Minibinder variants against bacterial dolichol-phosphate mannosyltransferase

The target was bacterial dolichol-phosphate mannosyltransferase: MNLKLSVIIPCYNERATIEDIVRAVKATELAYEIIIVDDGSADGTREILKQYEGDPLVRVVYHDHNQGKGAAVRTGFSKAAGDVFLIQDADLEYDPRDYPKLLQPIEEGRAKVVYGSRFLGGPRKTMFFWNMIANRLLTLITNILYNTILSDMETCYKVMRAEVVQGMNLRSHRFDFEPEITSKILKRGFRIYEVPISYNGREWNEGKKIKWTDGPIAAWTLLRYRFTD

The starting binder was: HPGMSPETVMILIIIIERLIRISQRLLRIVQRALRRLIEAAAKADDGDDSEEGRRRRYNYYNGKVVLEQAMEILRELIAYFRARLRELRQ

Predicted starting complex, target first:
């Protein structure tokens, strides 16, 4: 009846936002556990994370060095004990108040995988235009290669039942994570449901998250995993 | 008002106008493909409720969505370039 939600927070040098995002996740009262994976932070983040050592809701896992978001998420998956996994970036770009919308299709038995889409309900912003175009192009490539219907493949909010991840051989370390996991979800025959989420002019450095080299790498990842595992 | 030389502004205007024309040409191509797909889907709609019939209808719907997404990208590019052109002509 009540799903056990494991919230996975990959974290690297997020001293400014990590406490706020943990507070926001707790405020949902939906997390069965919060798993913070510190990916080798050097900016004081680790000292802040020590406050959670006595918190029964929060588990902190530390990497010896930076390995990338994909590696941090894989670590979080390996430690998660819930029925449903949700990836929450440690910055404040994605709002945990969207969790009820993300979970509803899974709770109702209509979906095993839900993506939160930034492109289903908001006005367009032009400040980060080329990042938006790159994301839409990668999503278009995904739809062509995998005969699927997505509006936002690169979204942070990927929610899935634990069984979807079980046995999945994820190899990605960096920005190739989103295309890899999407490819492997689709190849294993799972459908991805989309719900609208909040993502409005609150980004501080969004334009620097995707480098020009990241686009070709993501496109190659989608193509590679169409034909391999 | 960006502090660019008049020569640089003129070159950018020429480049942006060309990009708009290319995007518009591609948009027309995609629009024609979408119309052909919709027509093909209408001819193939025989009410077959078998697994094969459902898969065929899904494939037509998926193709429609892909072409519509391509059109959205092209429309956004055209709108973006037109905005930059207006800024340069001020």
């Amino acid at each position: 009846m009540n799903l056990k939600l494991s919230v996975i927070i990959p974290c690297y040098n997020e001293r400014a936002t990590i406490e706020d995002i943990v507070r926001a996740v707790k405020a949902t009262e939906l997390a069965y556990e919060i798993i913070i994976v510190d990916d080798g932070s050097a900016d004081g983040t680790r000292e802040i994370l020590k406050q959670y050592e006595g918190d029964p809701l929060v588990r902190v896992v530390y990497h010896d060095h930076n390995q990338g978001k994909g590696a941090a998420v894989r670590t979080g998956f390996s430690k998660a004990a819930g029925d449903v996994f949700l990836i929450q970036d440690a910055d404040l770009e994605y709002d945990p108040r969207d969790y009820p919308k993300l979970l509803q299709p899974i709770e109702e038995g209509r979906a095993k995988v839900v993506y939160g889409s930034r492109f289903l309900g908001g006005p367009r912003k032009t400040m980060f235009f080329w990042n938006m175009i790159a994301n839409r192009l990668l999503t278009l490539i995904t739809n062509i290669l995998y005969n699927t219907i997505l509006s936002d493949m690169e979204t942070c909010y990927k929610v899935m039942r634990a069984e979807v991840v079980q046995g999945m051989n994820l190899r990605s370390h960096r920005f190739d994570f989103e295309p890899e996991i999407t490819s492997k979800i689709l190849k294993r025959g799972f459908r991805i449901y989309e719900v609208p989420i909040s993502y409005n002019g609150r980004e501080w450095n969004e334009g620097k998250k995707i480098k020009w080299t990241d686009g070709p790498i993501a496109a190659w990842t989608l193509l590679r995993y169409r034909f391999t595992d | 008002h960006p502090g660019m030389s008049p020569e640089t502004v003129m070159i950018l205007i020429i480049i942006i106008e060309r990009l708009i024309r290319i995007s518009q040409r591609l948009l027309r191509i995609v629009q024609r493909a979408l119309r052909r797909l919709i027509e093909a889907a209408a001819k193939a709609d025989d009410g077959d409720d078998s697994e094969e019939g459902r898969r065929r209808r899904y494939n037509y719907y998926n193709g429609k969505v892909v072409l519509e997404q391509a059109m959205e990208i092209l429309r956004e590019l055209i709108a973006y370039f037109r905005a930059r052109l207006r800024e340069l002509r001020q």

All structures and binding outcomes here were computed, and none was measured.

The first variant, Glu76Gln, had far lower predicted affinity than the starting design. Glu76, on the binder's second helix, had formed a salt bridge with target Arg136. Glutamine is similar in size but uncharged, and the variant could not be placed reliably on the target. The lost charge was the likely cause.

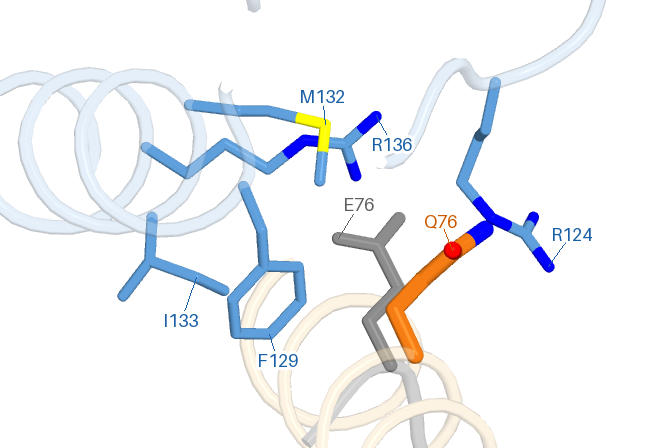
Glu76Gln is overlaid on the earlier pose near target Met132 and Arg136, with the old side chain gray, the new one orange and target residues blue. Only one of the repeated predictions is pictured each time, with dashes for its possible hydrogen bonds; the text goes by what most predictions agree on, which may be fewer bonds.

Glu76Val also reduced predicted binding. Valine's short hydrocarbon side chain cannot pair with target Arg136, and again no dependable pose emerged. The starting sequence remained the working design.

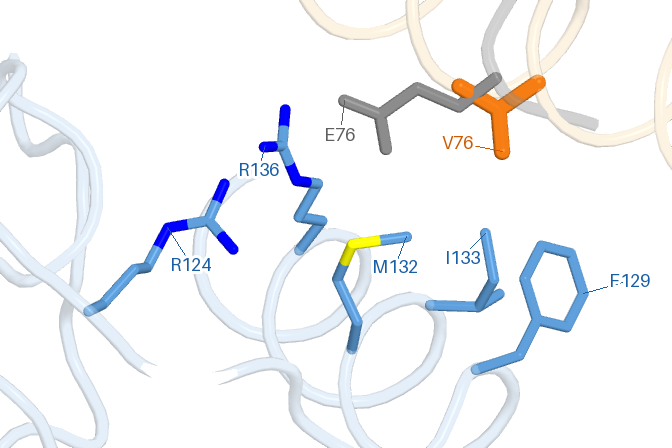
Glu76Val is shown with target Met132, Ile133 and Arg136.

Val66Met was strongly disfavored by the calculation. Earlier along the same binder helix, Val66 had rested against target Leu140, Asn143 and Ile144. The longer, more flexible methionine may have fitted poorly in a space suited to a compact side chain, although its placement was too uncertain to confirm this.

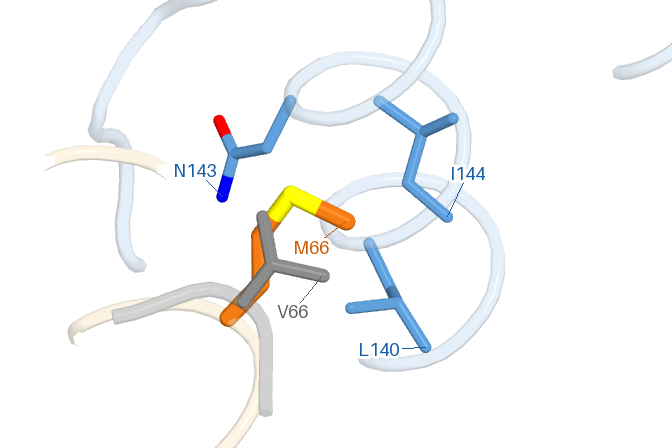
Val66Met is laid onto the earlier pose beside target Leu140, Asn143 and Ile144.

Leu77Glu gave a much poorer predicted binder. The leucine had covered a hydrophobic patch formed by Phe129, Trp130 and Ile133 on a target helix. The variant had no reliable bound arrangement, plausibly because burying a carboxylate among nonpolar groups strips away its water without supplying a partner.

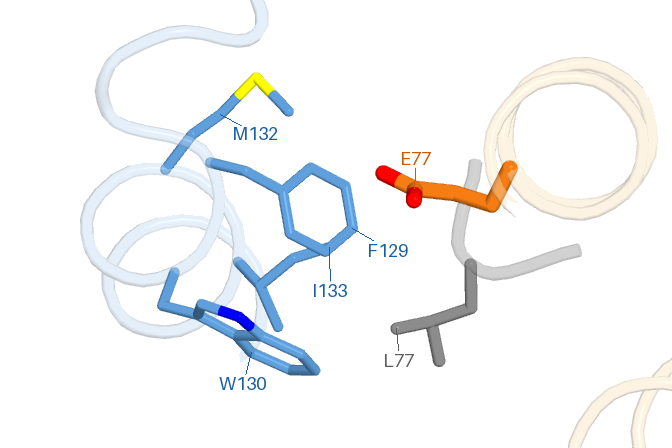
Leu77Glu is superimposed on the earlier pose with target Phe129, Trp130 and Ile133.

With Ile73Lys, predicted affinity was far lower. Binder Ile73 had lain against target Arg136 and Leu137 in the middle of the interface. The new pose was uncertain, but lysine would have replaced a branched hydrophobic surface and brought a positive charge toward the arginine.

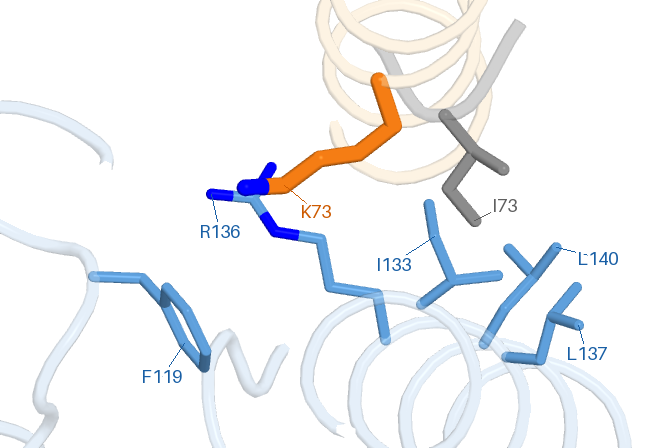
Ile73Lys is overlaid on the earlier pose among target Ile133, Arg136, Leu137 and Leu140.

Tyr80His improved predicted binding. Toward the end of the binder's second helix, tyrosine had touched target Phe129 and Trp130, whereas histidine touched only Phe129. The smaller ring may have sat more comfortably at this edge, but the contacts alone did not explain the gain. His80 entered the working design.

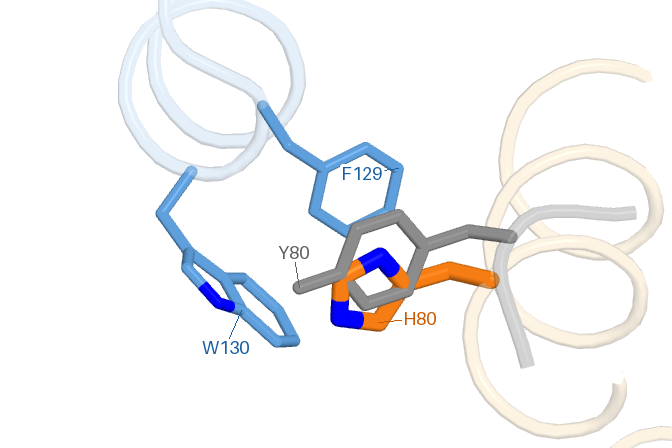
Tyr80His is shown beside target Phe129 and Trp130.

Tyr61Ile, made on that background, was favored by the calculation. Both the old ring and the new aliphatic side chain contacted Ile149 in a target loop, and the differences appeared nearby. Compared with the working design, binder Asn62 gained a hydrogen bond to the backbone of target Asn143, and binder Val66 picked up contact with that same residue. Removing the bulky ring may have let the helix settle better against the target. Ile61 was kept.

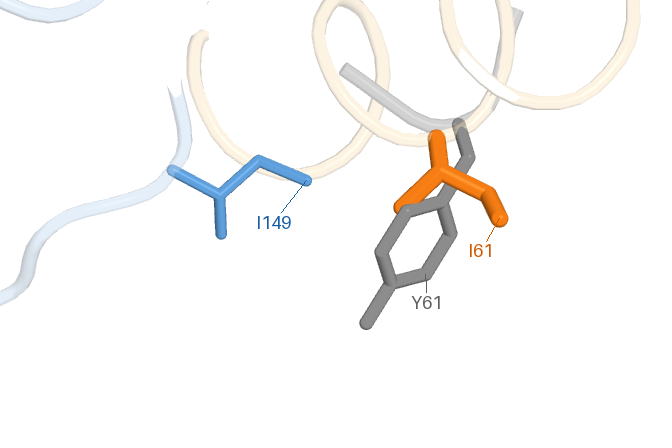
Tyr61Ile is shown next to target Ile149.

Asn62His produced a better predicted binder. Asparagine had hydrogen bonded to the backbone of target Asn143 and Thr148 while touching Asn147. Histidine preserved all of this and extended the packing to target Thr148 and Ile149, so its ring probably helped by adding surface while remaining able to form hydrogen bonds. There were losses elsewhere: binder Tyr58 stopped packing against target Asn147, binder Asn59 lost its hydrogen bond to that residue, and binder Ile61 lost contact with target Ile149. His62 was carried forward with Ile61 and His80.

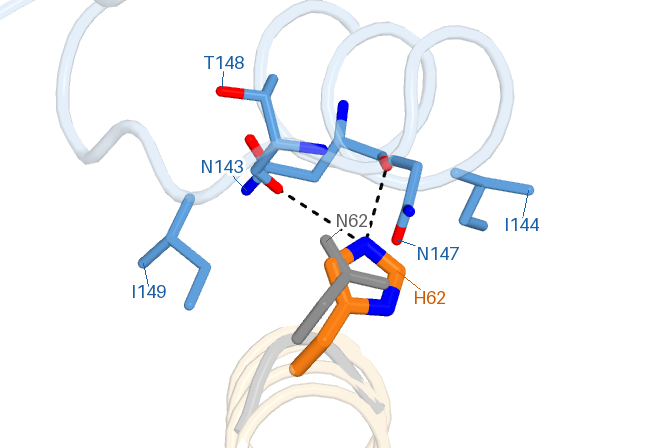
Asn62His is shown with target Asn143, Asn147, Thr148 and Ile149.

Ile73Phe sharply reduced predicted binding relative to the updated working design. Isoleucine's packing against target Arg136 and Leu137 gave way to an uncertain pose. Since phenylalanine is also nonpolar, hydrophobicity alone seemed insufficient here, and the large, rigid ring may have been the wrong shape.

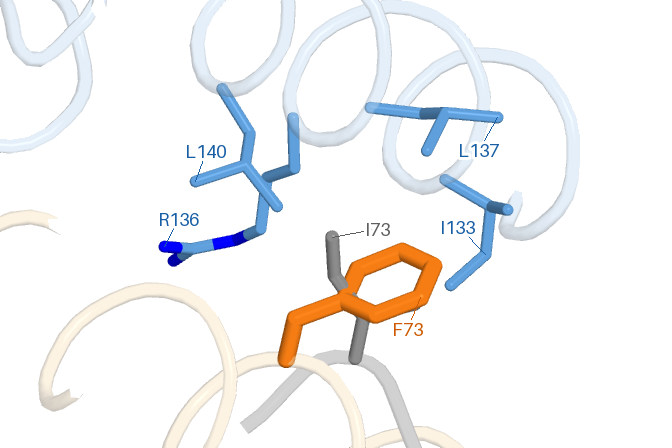
Ile73Phe is shown among target Ile133, Arg136, Leu137 and Leu140.

For Tyr58Arg, predicted affinity was lower. Binder Tyr58 had hydrogen bonded to the backbone of target Asn147 and leaned on Ile149. Arginine can also donate hydrogen bonds, yet it made no persistent contact with the target, perhaps because its flexible, charged side chain was better accommodated in water.

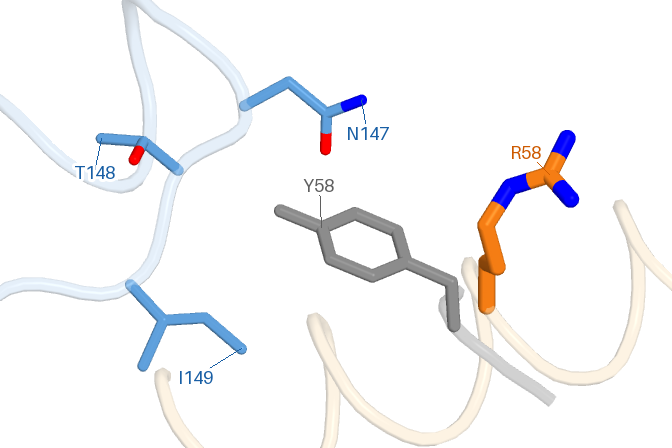
Tyr58Arg is shown by target Asn147, Thr148 and Ile149.

Tyr58Lys was likewise disfavored by the calculation. Lysine kept neither the bond to target Asn147 nor the packing on Ile149, and it found no stable substitute. Together with the arginine result, this suggested that a long, positive side chain was a poor replacement for a ring against this loop.

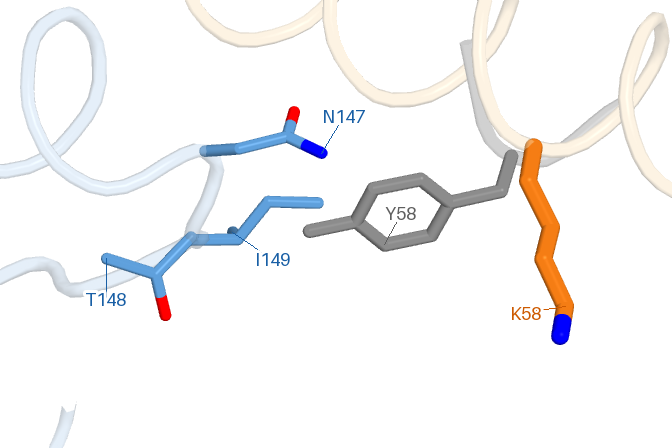
Tyr58Lys is shown alongside the target loop residues Asn147, Thr148 and Ile149.

Val66Leu made a poorer predicted binder. In the working design, valine contacted target Leu140 and Ile144, and leucine retained both while also reaching Asn143. Broader contact therefore brought no benefit. As with methionine, the extra bulk may have interfered with the close approach of the helices.

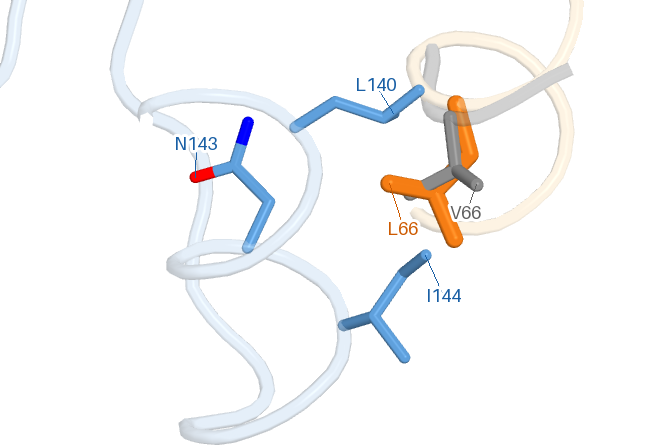
Val66Leu is shown with target Leu140, Asn143 and Ile144.

Ile73Gln left predicted affinity far lower. The polar amide replaced a side chain that had fitted against target Arg136 and Leu137, and no trustworthy pose resulted. Charged, aromatic and neutral polar replacements had now all fared badly, which pointed to a need for both the shape and the nonpolar character of isoleucine.

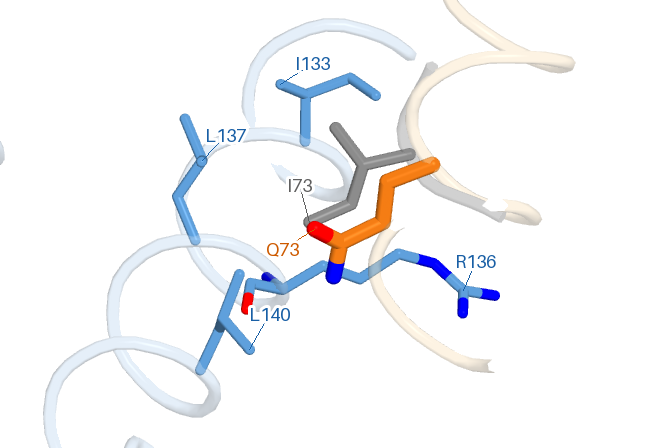
Ile73Gln is laid onto the earlier pose near target Arg136 and Leu137.

With Glu76Asp, predicted binding was essentially unchanged. By this stage, binder Glu76 lay against target Met132 and no longer showed its original salt bridge. The shorter aspartate traded the methionine contact for a salt bridge with target Arg136. Either acid appeared to suit this neighborhood, and the working design kept glutamate.

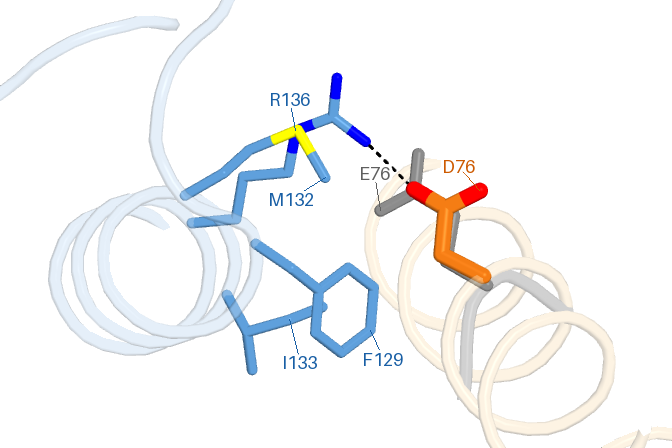
Glu76Asp is shown near target Met132 and Arg136.

The charge reversal Glu76Arg was heavily disfavored by the calculation. Arginine maintained the contact with target Met132 but put its positive charge close to target Arg136, making repulsion a likely explanation. Across the edits at this position, negative charge seemed to matter more than side chain length.

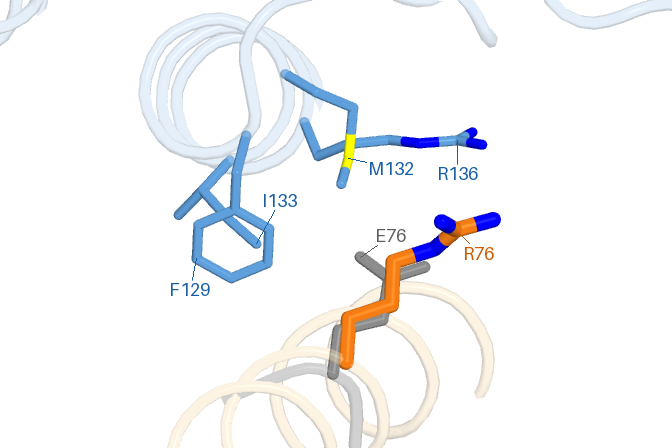
Glu76Arg is shown with target Phe129, Met132, Ile133 and Arg136.

Phe81Gln had about the same predicted affinity as the working design. Phenylalanine had rested on target Trp130, which glutamine only grazed. This peripheral contact apparently contributed little, in contrast to the packing of binder Leu77 a turn away. The edit was not adopted.

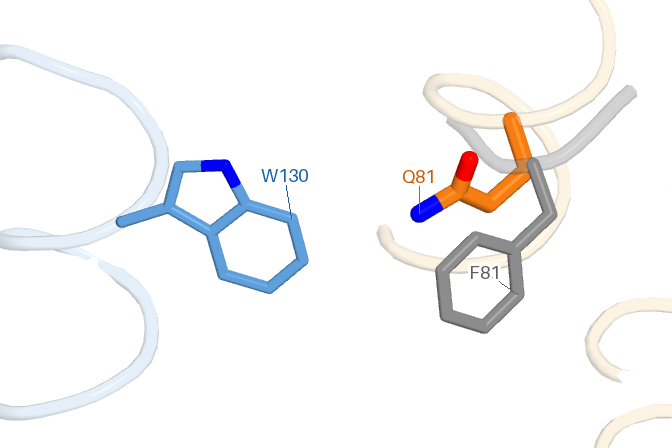
Phe81Gln is shown beside target Trp130.

Tyr58Phe made no appreciable difference to predicted binding. Without the hydroxyl, the hydrogen bond to the backbone of target Asn147 disappeared, but the ring lay against both Asn147 and Ile149. Set beside the arginine and lysine variants, this suggested that ring packing was the more important feature. Tyr58 stayed in place.

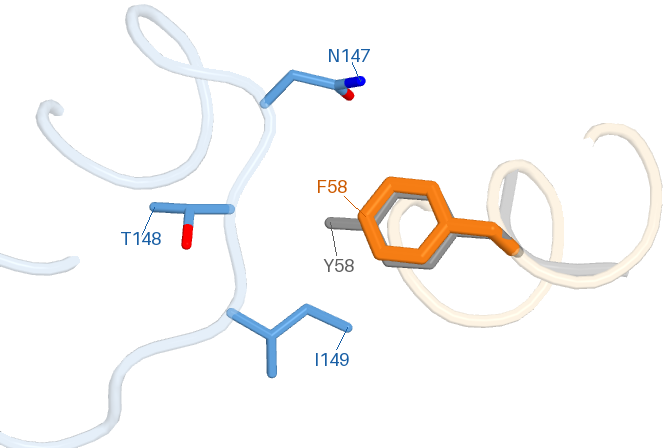
Tyr58Phe is shown with target Asn147, Thr148 and Ile149.

The best design overall combined Tyr61Ile, Asn62His and Tyr80His. It was a far better predicted binder than the start, and its interface was modelled with confidence.

Its sequence was: HPGMSPETVMILIIIIERLIRISQRLLRIVQRALRRLIEAAAKADDGDDSEEGRRRRYNYIHGKVVLEQAMEILRELIAHFRARLRELRQ

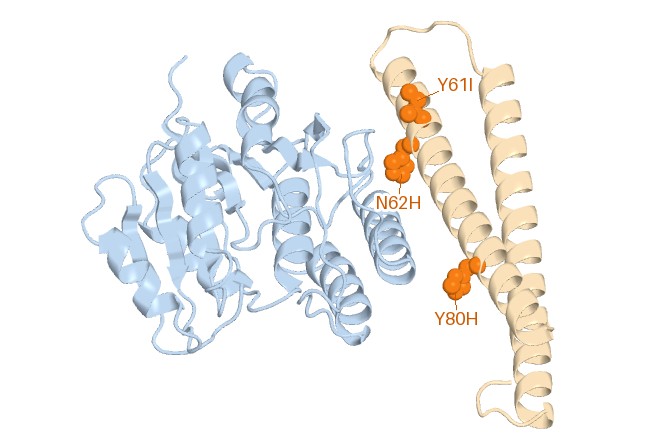
The whole final complex is shown with the target pale blue, the binder pale orange and the side chains from Tyr61Ile, Asn62His and Tyr80His as orange spheres.

For this target, the predictions favored a binder helix with a closely fitted aliphatic center: Val66 against target Leu140 and Ile144, Ile73 against target Arg136 and Leu137, and Leu77 against target Phe129, Trp130 and Ile133. Beside that center, they favored an acid at binder position 76, near target Arg136. At the target loop, they favored an aromatic ring at binder position 58 and a histidine at 62 that could both pack and hydrogen bond to the backbone. Isoleucine at 61 and histidine at 80 were each preferred to the larger tyrosine, while position 81 tolerated glutamine. Binder Val65 touched target Ile149, and binder Gln69 hydrogen bonded to target Asn143 and the Leu150 backbone, but neither was varied.

According to the predictions, the binder changes to avoid were longer side chains at 66, aromatic or polar replacements at 73, an acid at 77, a neutral or positive residue at 76, and flexible positive side chains at 58.